# Mutating a nanobody against a DinB-like protein

The starting design is a nanobody modelled with all three binding loops against its target, a DinB-like domain-containing protein from the Bacteroidota/Chlorobiota group.

Target sequence: MRTIPKADPSEIAPFYHGYLQMITEPDVMQALHSRLSAVLTLWGTLPPAKHDHAYADGKWTVKEVLGHIIDTERVMAYRALAFGRGETQPLPGFNENDYVKNALFQRRTLPDLLAEFEMVRKSSILLFANMSDEKLACQGIASGSPVTVRALASVILGHELHHSRILQERYL

Starting binder: EVQLQASGGGLVQAGGSLRLSCAASRSIDPEDQFGWYRQAPGKQRELVASIAIFAGIKYPDSVKGRFAISRDNAENTVYLQMNSLKPEDTAVYYCNTRDGSRGEFWGQGTQVTVSS

Folding the sequences together gives this model.
Amino acid sequence: MRTIPKADPSEIAPFYHGYLQMITEPDVMQALHSRLSAVLTLWGTLPPAKHDHAYADGKWTVKEVLGHIIDTERVMAYRALAFGRGETQPLPGFNENDYVKNALFQRRTLPDLLAEFEMVRKSSILLFANMSDEKLACQGIASGSPVTVRALASVILGHELHHSRILQERYL
Amino acid sequence: EVQLQASGGGLVQAGGSLRLSCAASRSIDPEDQFGWYRQAPGKQRELVASIAIFAGIKYPDSVKGRFAISRDNAENTVYLQMNSLKPEDTAVYYCNTRDGSRGEFWGQGTQVTVSS
């Protein structure tokens, strides 16, 4: 399995630097793989009473946060696919609040969402693992800002780490 | 639960600049979404800038190229830099935030008056 280093801050807009700071692992590919088991354990052992819990009025429930993690990984993986395949047009941003609202995650079970997370993460790993160094260095425009393909792997990892930390700190 | 404090309004000559600030009462999460809105007398409140990590930065055509939204997470503050101001920009300016899902919170307005 190839290695991918944590992205340099110059490879992505400052908005994402907080996600980069969550990453302590030297190899993002290994971390993406190991985080699959960590997410399944952390989120999968939550008592049923927590599945629809929100720590404050107006906040997402546990299921909605996990759904947001899944949605975001798909968007970042699509950007990586597109730019790695030579896409030259800017790609749009997305409104995560609208996505969560329209997804109706409250109608799904947490185990079902975790199964989806596993499949999406495995797909992401295969996508990045099979890219050359040249393709990983490709740059595109997403949400109005430049980003490299390899930086998108760092965003996937750091974003999940960010939300898993919030789960442990605020939801339990 | 979050309180927003807007400031920095005032009187300025056309062509001038102002910088508005919106201070949040708590630490800003990377995924907090912020917007600046304005309301002129007799008009509906309209968006003039928004900033969101995944949706990006947006401006309506009326201010694009003249206004710039930014955020400083260390200072828990969102800014609106307004350049090349016109009398038509005269309004009460409001900031808001959407906090992580379905919540929306508004700051008190600050008056901006642009003289000809």

Numbering is sequential along each chain, without an antibody scheme. The binder's CDR1 faces target histidines 68, 159, 162 and 163. CDR2 meets an aromatic surface including target Phe15, Tyr16, Tyr19 and Phe94, while CDR3 follows the target's Gly58–Trp60 loop.

All structures here are predicted, and the binding outcomes are computed from their interfaces, not measured. Each variant adds one binder mutation to the template, the best design so far, and is compared with it.

## Phe54→Asn

What happens when a small amide replaces this CDR2 ring?

Prediction: Phe54→Asn ranks far worse. The ring lies against target Tyr19, His68, Thr72, Met76, Phe94 and Glu96. Asparagine probably cannot fill that pocket, although the variant cannot be placed reliably enough to read its contacts.

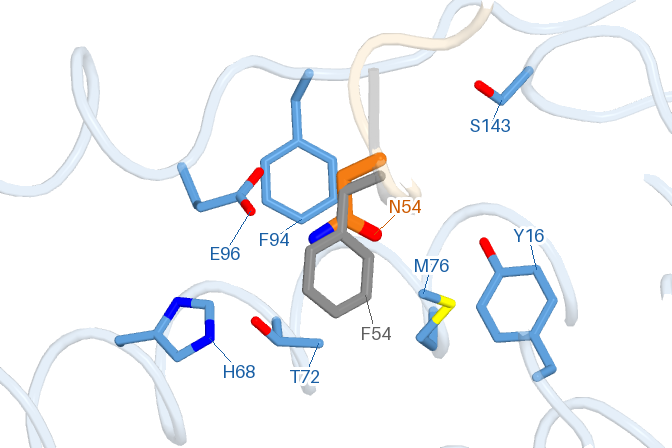
Phe54→Asn near target His68, Met76 and Phe94, with the old side chain gray, the new one orange and target residues blue. In every panel, a dashed line is a polar contact in that particular model; the description keeps to bonds found in a majority of the models.

## Glu31→Gln

Can this CDR1 acid become neutral?

Prediction: Glu31→Gln underperforms in silico. Glutamate hydrogen-bonds to target Tyr19, His68, His159 and His163, despite the nearby negative charge of target Glu96. The variant's placement is uncertain, but the histidines may prefer a carboxylate to an amide.

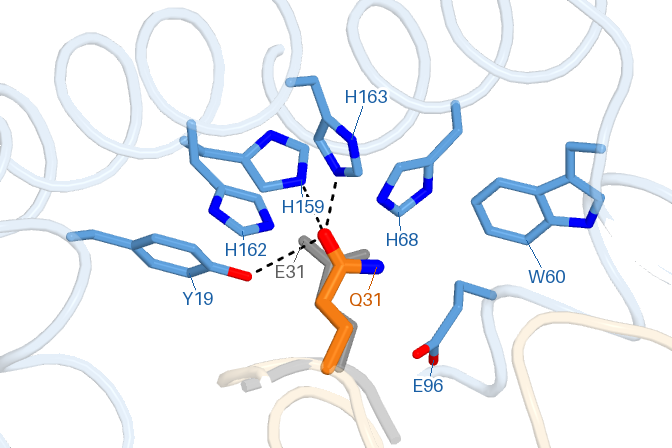
Glu31→Gln among target Tyr19, His68, His159 and His163.

## Ser101→Gly

What does removing this CDR3 side chain do?

Prediction: Ser101→Gly ranks better and becomes the template. Serine hydrogen-bonds with target Gly58, Trp60 and Asn97, which glycine only grazes. However, binder Arg102 gains a hydrogen bond to the backbone of target Lys59, suggesting that glycine's flexibility lets the loop settle differently.

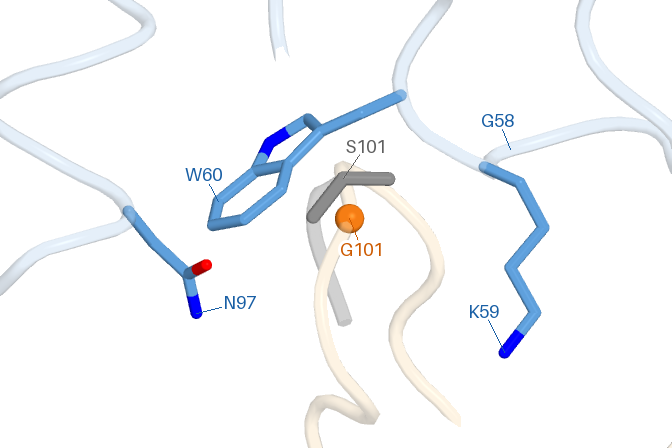
Ser101→Gly beside target Gly58, Lys59, Trp60 and Asn97.

## Glu31→His

How does histidine fare among the target's own histidines?

Prediction: Glu31→His is predicted to impair binding. It keeps hydrogen bonds to target Tyr19, His159 and His163, and trades the one to His68 for one to Glu96. Binder Phe54 loses contact with target Tyr19 as binder Pro30 gains it. Together with glutamine, this points to a preference for a carboxylate.

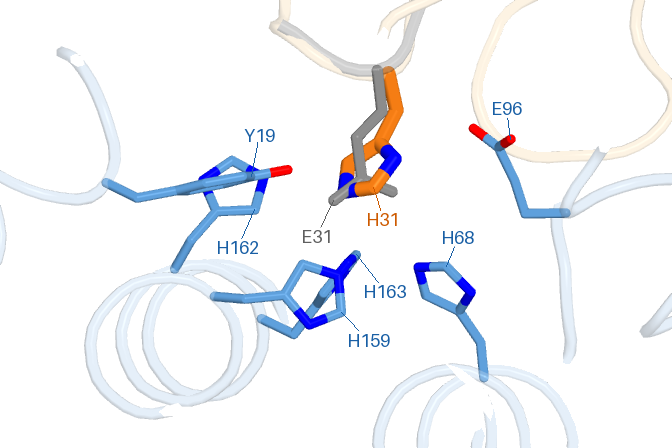
Glu31→His among target His68, Glu96, His159 and His163.

## Gly56→Pro

What follows from stiffening CDR2 here?

Prediction: Gly56→Pro ranks worse. Both residues brush target Ser143, and proline also skims target Gly93. These slight contacts do not explain the result, though proline may restrict the loop's shape.

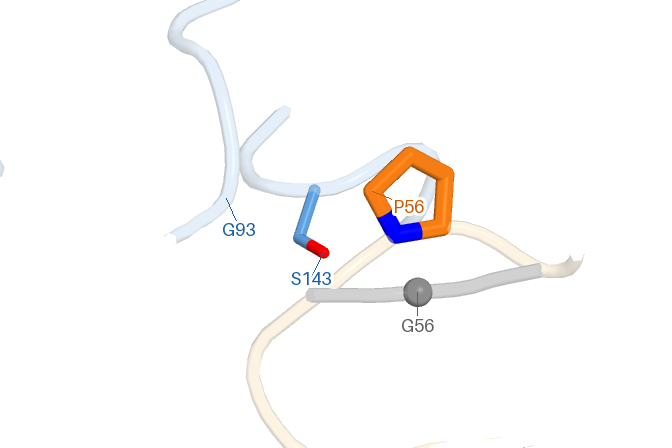
Gly56→Pro near target Gly93 and Ser143.

## Gly100→Asn

What does adding a side chain here do to CDR3?

Prediction: Gly100→Asn greatly outperforms the template in silico and replaces it. Glycine has only a glancing contact with target Trp60, whereas asparagine rests against it and makes a backbone-to-backbone hydrogen bond. Binder Asp99 gains a backbone bond to target Asn97, although binder Arg102 loses its bond to target Lys59. Closer seating on the tryptophan plausibly contributes.

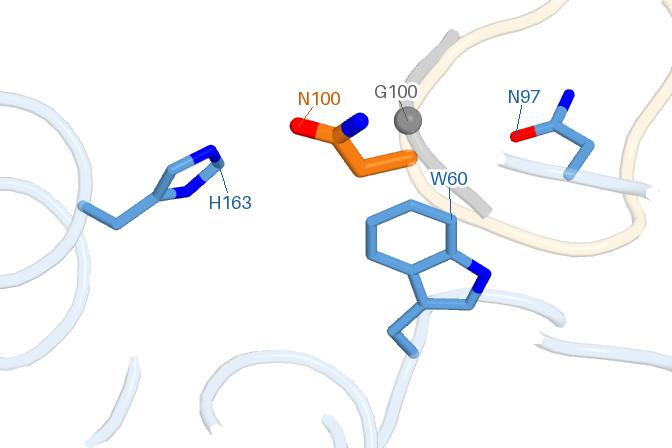
Gly100→Asn with target Trp60, Asn97 and His163.

## Ile51→Phe

Does an aromatic ring suit this CDR2 position?

Prediction: Ile51→Phe ranks about the same and is not kept. Either side chain meets target Phe15, while the binder's framework Arg71 loses its contact there. The larger hydrophobe seems to add nothing overall.

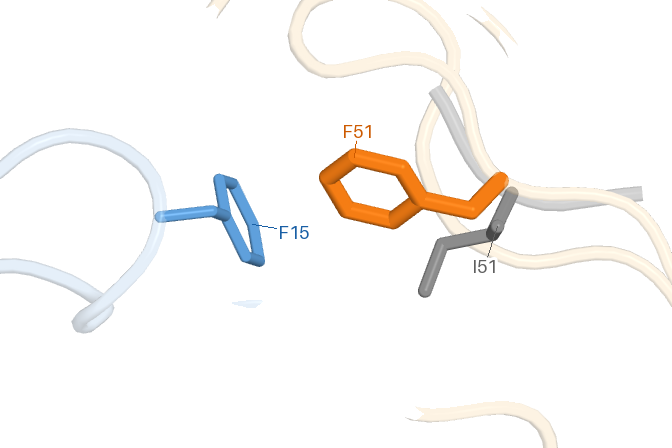
Ile51→Phe beside target Phe15.

## Ala55→Ser

Does an added hydroxyl in CDR2 matter?

Prediction: Ala55→Ser leaves the ranking essentially unchanged, so alanine stays. Serine retains the main-chain hydrogen bond with target Phe94 and adds a side-chain bond to that backbone. This may merely repay the cost of taking the hydroxyl out of water.

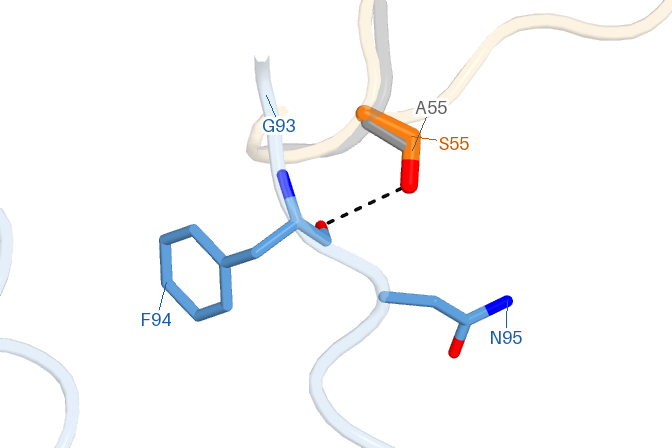
Ala55→Ser alongside target Gly93, Phe94 and Asn95.

## Ile53→Val

What if this CDR2 hydrophobe is shortened?

Prediction: Ile53→Val performs much like the template in silico and is not adopted. Valine loses contact with target Tyr19 but still meets Phe15 and Tyr16, keeping its backbone bond to the latter. The extra methyl group appears dispensable.

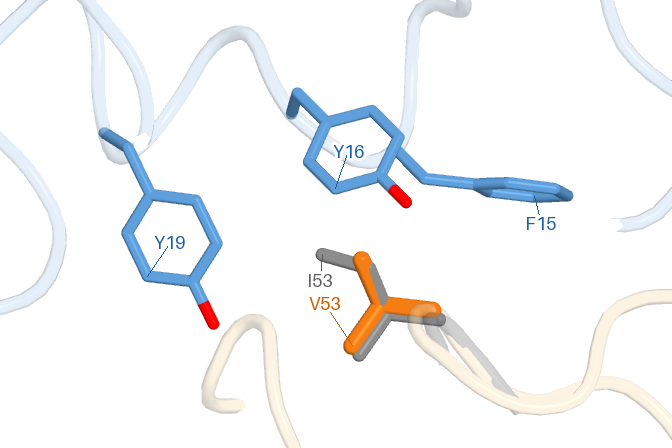
Ile53→Val with target Phe15, Tyr16 and Tyr19.

## Phe54→Leu

Can an aliphatic hydrophobe stand in for the ring?

Prediction: Phe54→Leu is predicted to destabilize the complex severely. Leucine preserves the backbone hydrogen bonds and contact with target Phe94 and Glu96, but loses target Tyr16, Tyr19, His68, Thr72 and Met76. As with asparagine, the likely problem is an underfilled pocket.

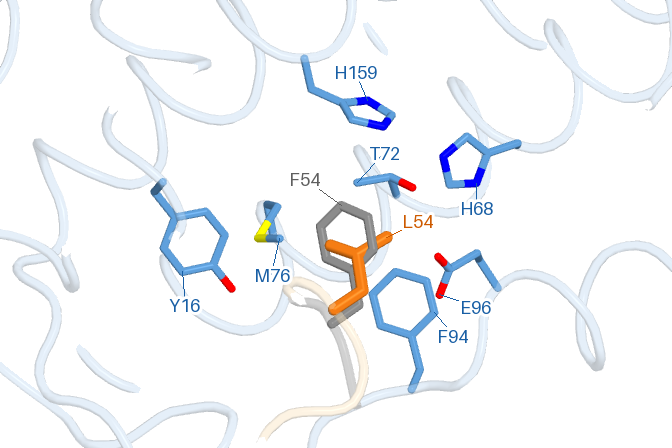
Phe54→Leu amid target Tyr16, His68, Thr72, Met76 and Phe94.

## Pro30→Ile

How does a branched side chain fare at this CDR1 position?

Prediction: Pro30→Ile is predicted to improve binding and joins the template. Proline touches target Tyr19 and His162, and isoleucine extends that footprint to Tyr16 and Gly18. It probably buries more of the nonpolar helix surface.

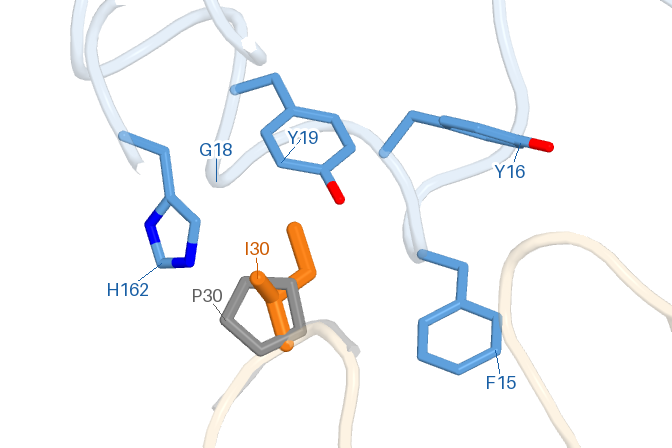
Pro30→Ile near target Tyr16, Gly18, Tyr19 and His162.

## Asp99→Glu

Does the length of this CDR3 acid matter?

Prediction: Asp99→Glu ranks about level, and aspartate remains. Both acids lie against target Lys59, form a salt bridge with it and bond to target Asn97 through their backbone. The flexible lysine can presumably accommodate either length.

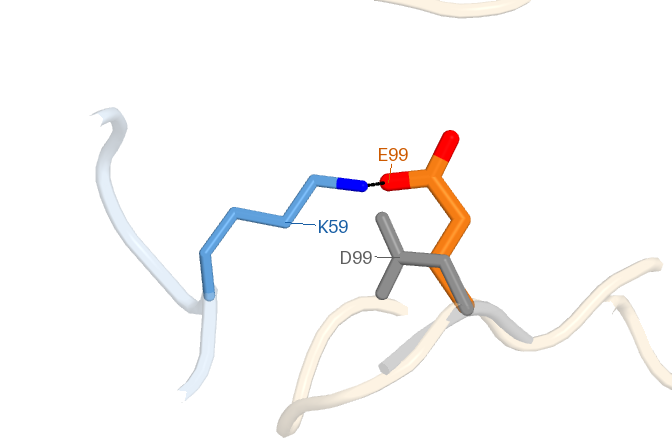
Asp99→Glu beside target Lys59.

## Asn100→Arg

What does a long, positive side chain do here?

Prediction: Asn100→Arg underperforms by a wide margin in silico. Arginine still leans on target Trp60 but loses the backbone hydrogen bond, and binder Ile51 parts from target Phe15. Its bulk or charge may shift the binder's seating.

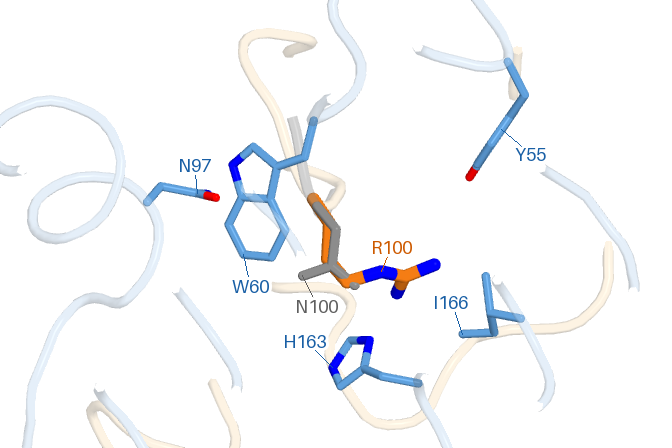
Asn100→Arg among target Tyr55, Trp60, His163 and Ile166.

## Asn100→Ser

What about a small polar residue instead?

Prediction: Asn100→Ser ranks worse. Serine keeps both the packing and the backbone bond with target Trp60, so the contacts offer no clear explanation. Asparagine may simply fit the space more closely.

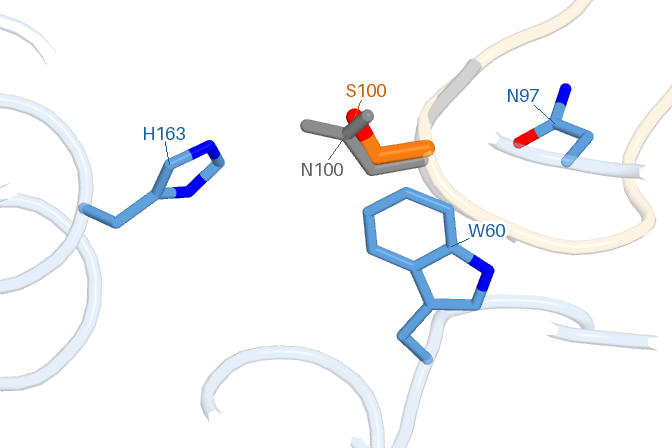
Asn100→Ser with target Trp60, Asn97 and His163.

## Gly101→Asp

How does CDR3 respond to another acid?

Prediction: Gly101→Asp is predicted to impair binding sharply. Aspartate only grazes the target's Asn97 and Lys101. Binder Asn100 gains contact with target Lys59, but binder residues 99, 100 and 102 lose their backbone bonds to target Asn97, Trp60 and Gly58, respectively. Glycine seems to permit a loop shape that side chains disfavor.

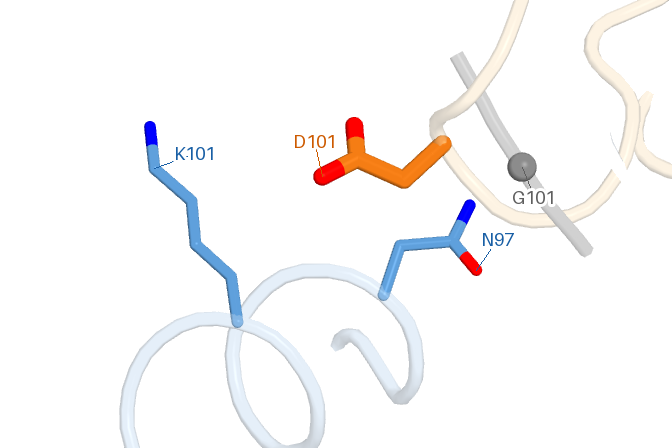
Gly101→Asp near target Asn97 and Lys101, with the old binder overlaid on the new pose.

## Ala52→Ile

What does extra bulk do at this CDR2 position?

Prediction: Ala52→Ile makes little difference to the ranking and is not retained. Alanine has no consistent target contact, and isoleucine only skims target Phe94, Asn95 and Glu96, while binder Phe54 loses contact with target His159. The position appears peripheral.

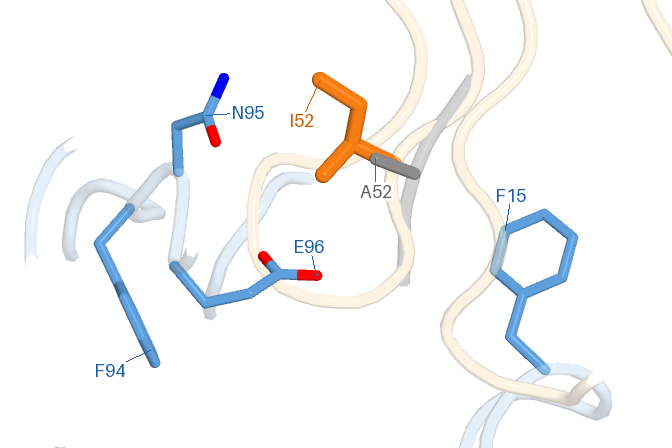
Ala52→Ile near target Phe94, Asn95 and Glu96.

## Arg102→Ala

What happens when this CDR3 arginine is trimmed?

Prediction: Arg102→Ala is predicted to destabilize the complex. The backbone bond with target Gly58 survives, but the salt bridge to target Glu64 disappears, suggesting that the charge pair contributes.

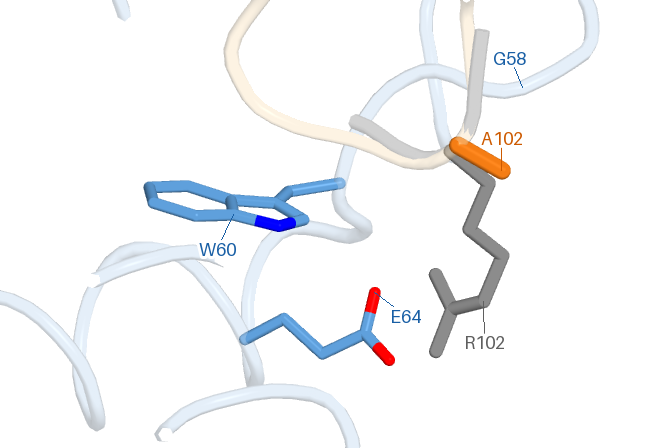
Arg102→Ala with target Gly58, Trp60 and Glu64.

## Pro30→Ile, Gly100→Asn and Ser101→Gly together

The best design carries these three mutations. It ranks far better than the start, and its interface is predicted with confidence.

Final binder: EVQLQASGGGLVQAGGSLRLSCAASRSIDIEDQFGWYRQAPGKQRELVASIAIFAGIKYPDSVKGRFAISRDNAENTVYLQMNSLKPEDTAVYYCNTRDNGRGEFWGQGTQVTVSS

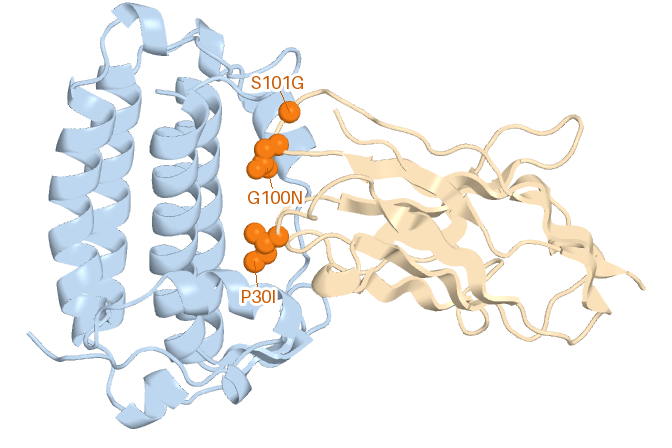
The final complex, with the target pale blue, the binder pale orange and the mutated side chains as orange spheres.

## What this target wants

In CDR2, the predictions favor a large aromatic at binder position 54, filling the pocket around target Met76 and Phe94. In CDR1, they favor glutamate at 31 facing the target's histidines, and isoleucine at 30 against its tyrosines. In CDR3, they favor asparagine at 100 against target Trp60, glycine at 101, and arginine at 102 paired with target Glu64.

Binder positions 51, 52, 53, 55 and 99 tolerate the mutations tried without benefit. The predictions argue against shrinking residue 54, neutralizing 31, placing proline at 56, removing the charged side chain at 102, or disturbing CDR3's backbone bonds with arginine at 100 or aspartate at 101.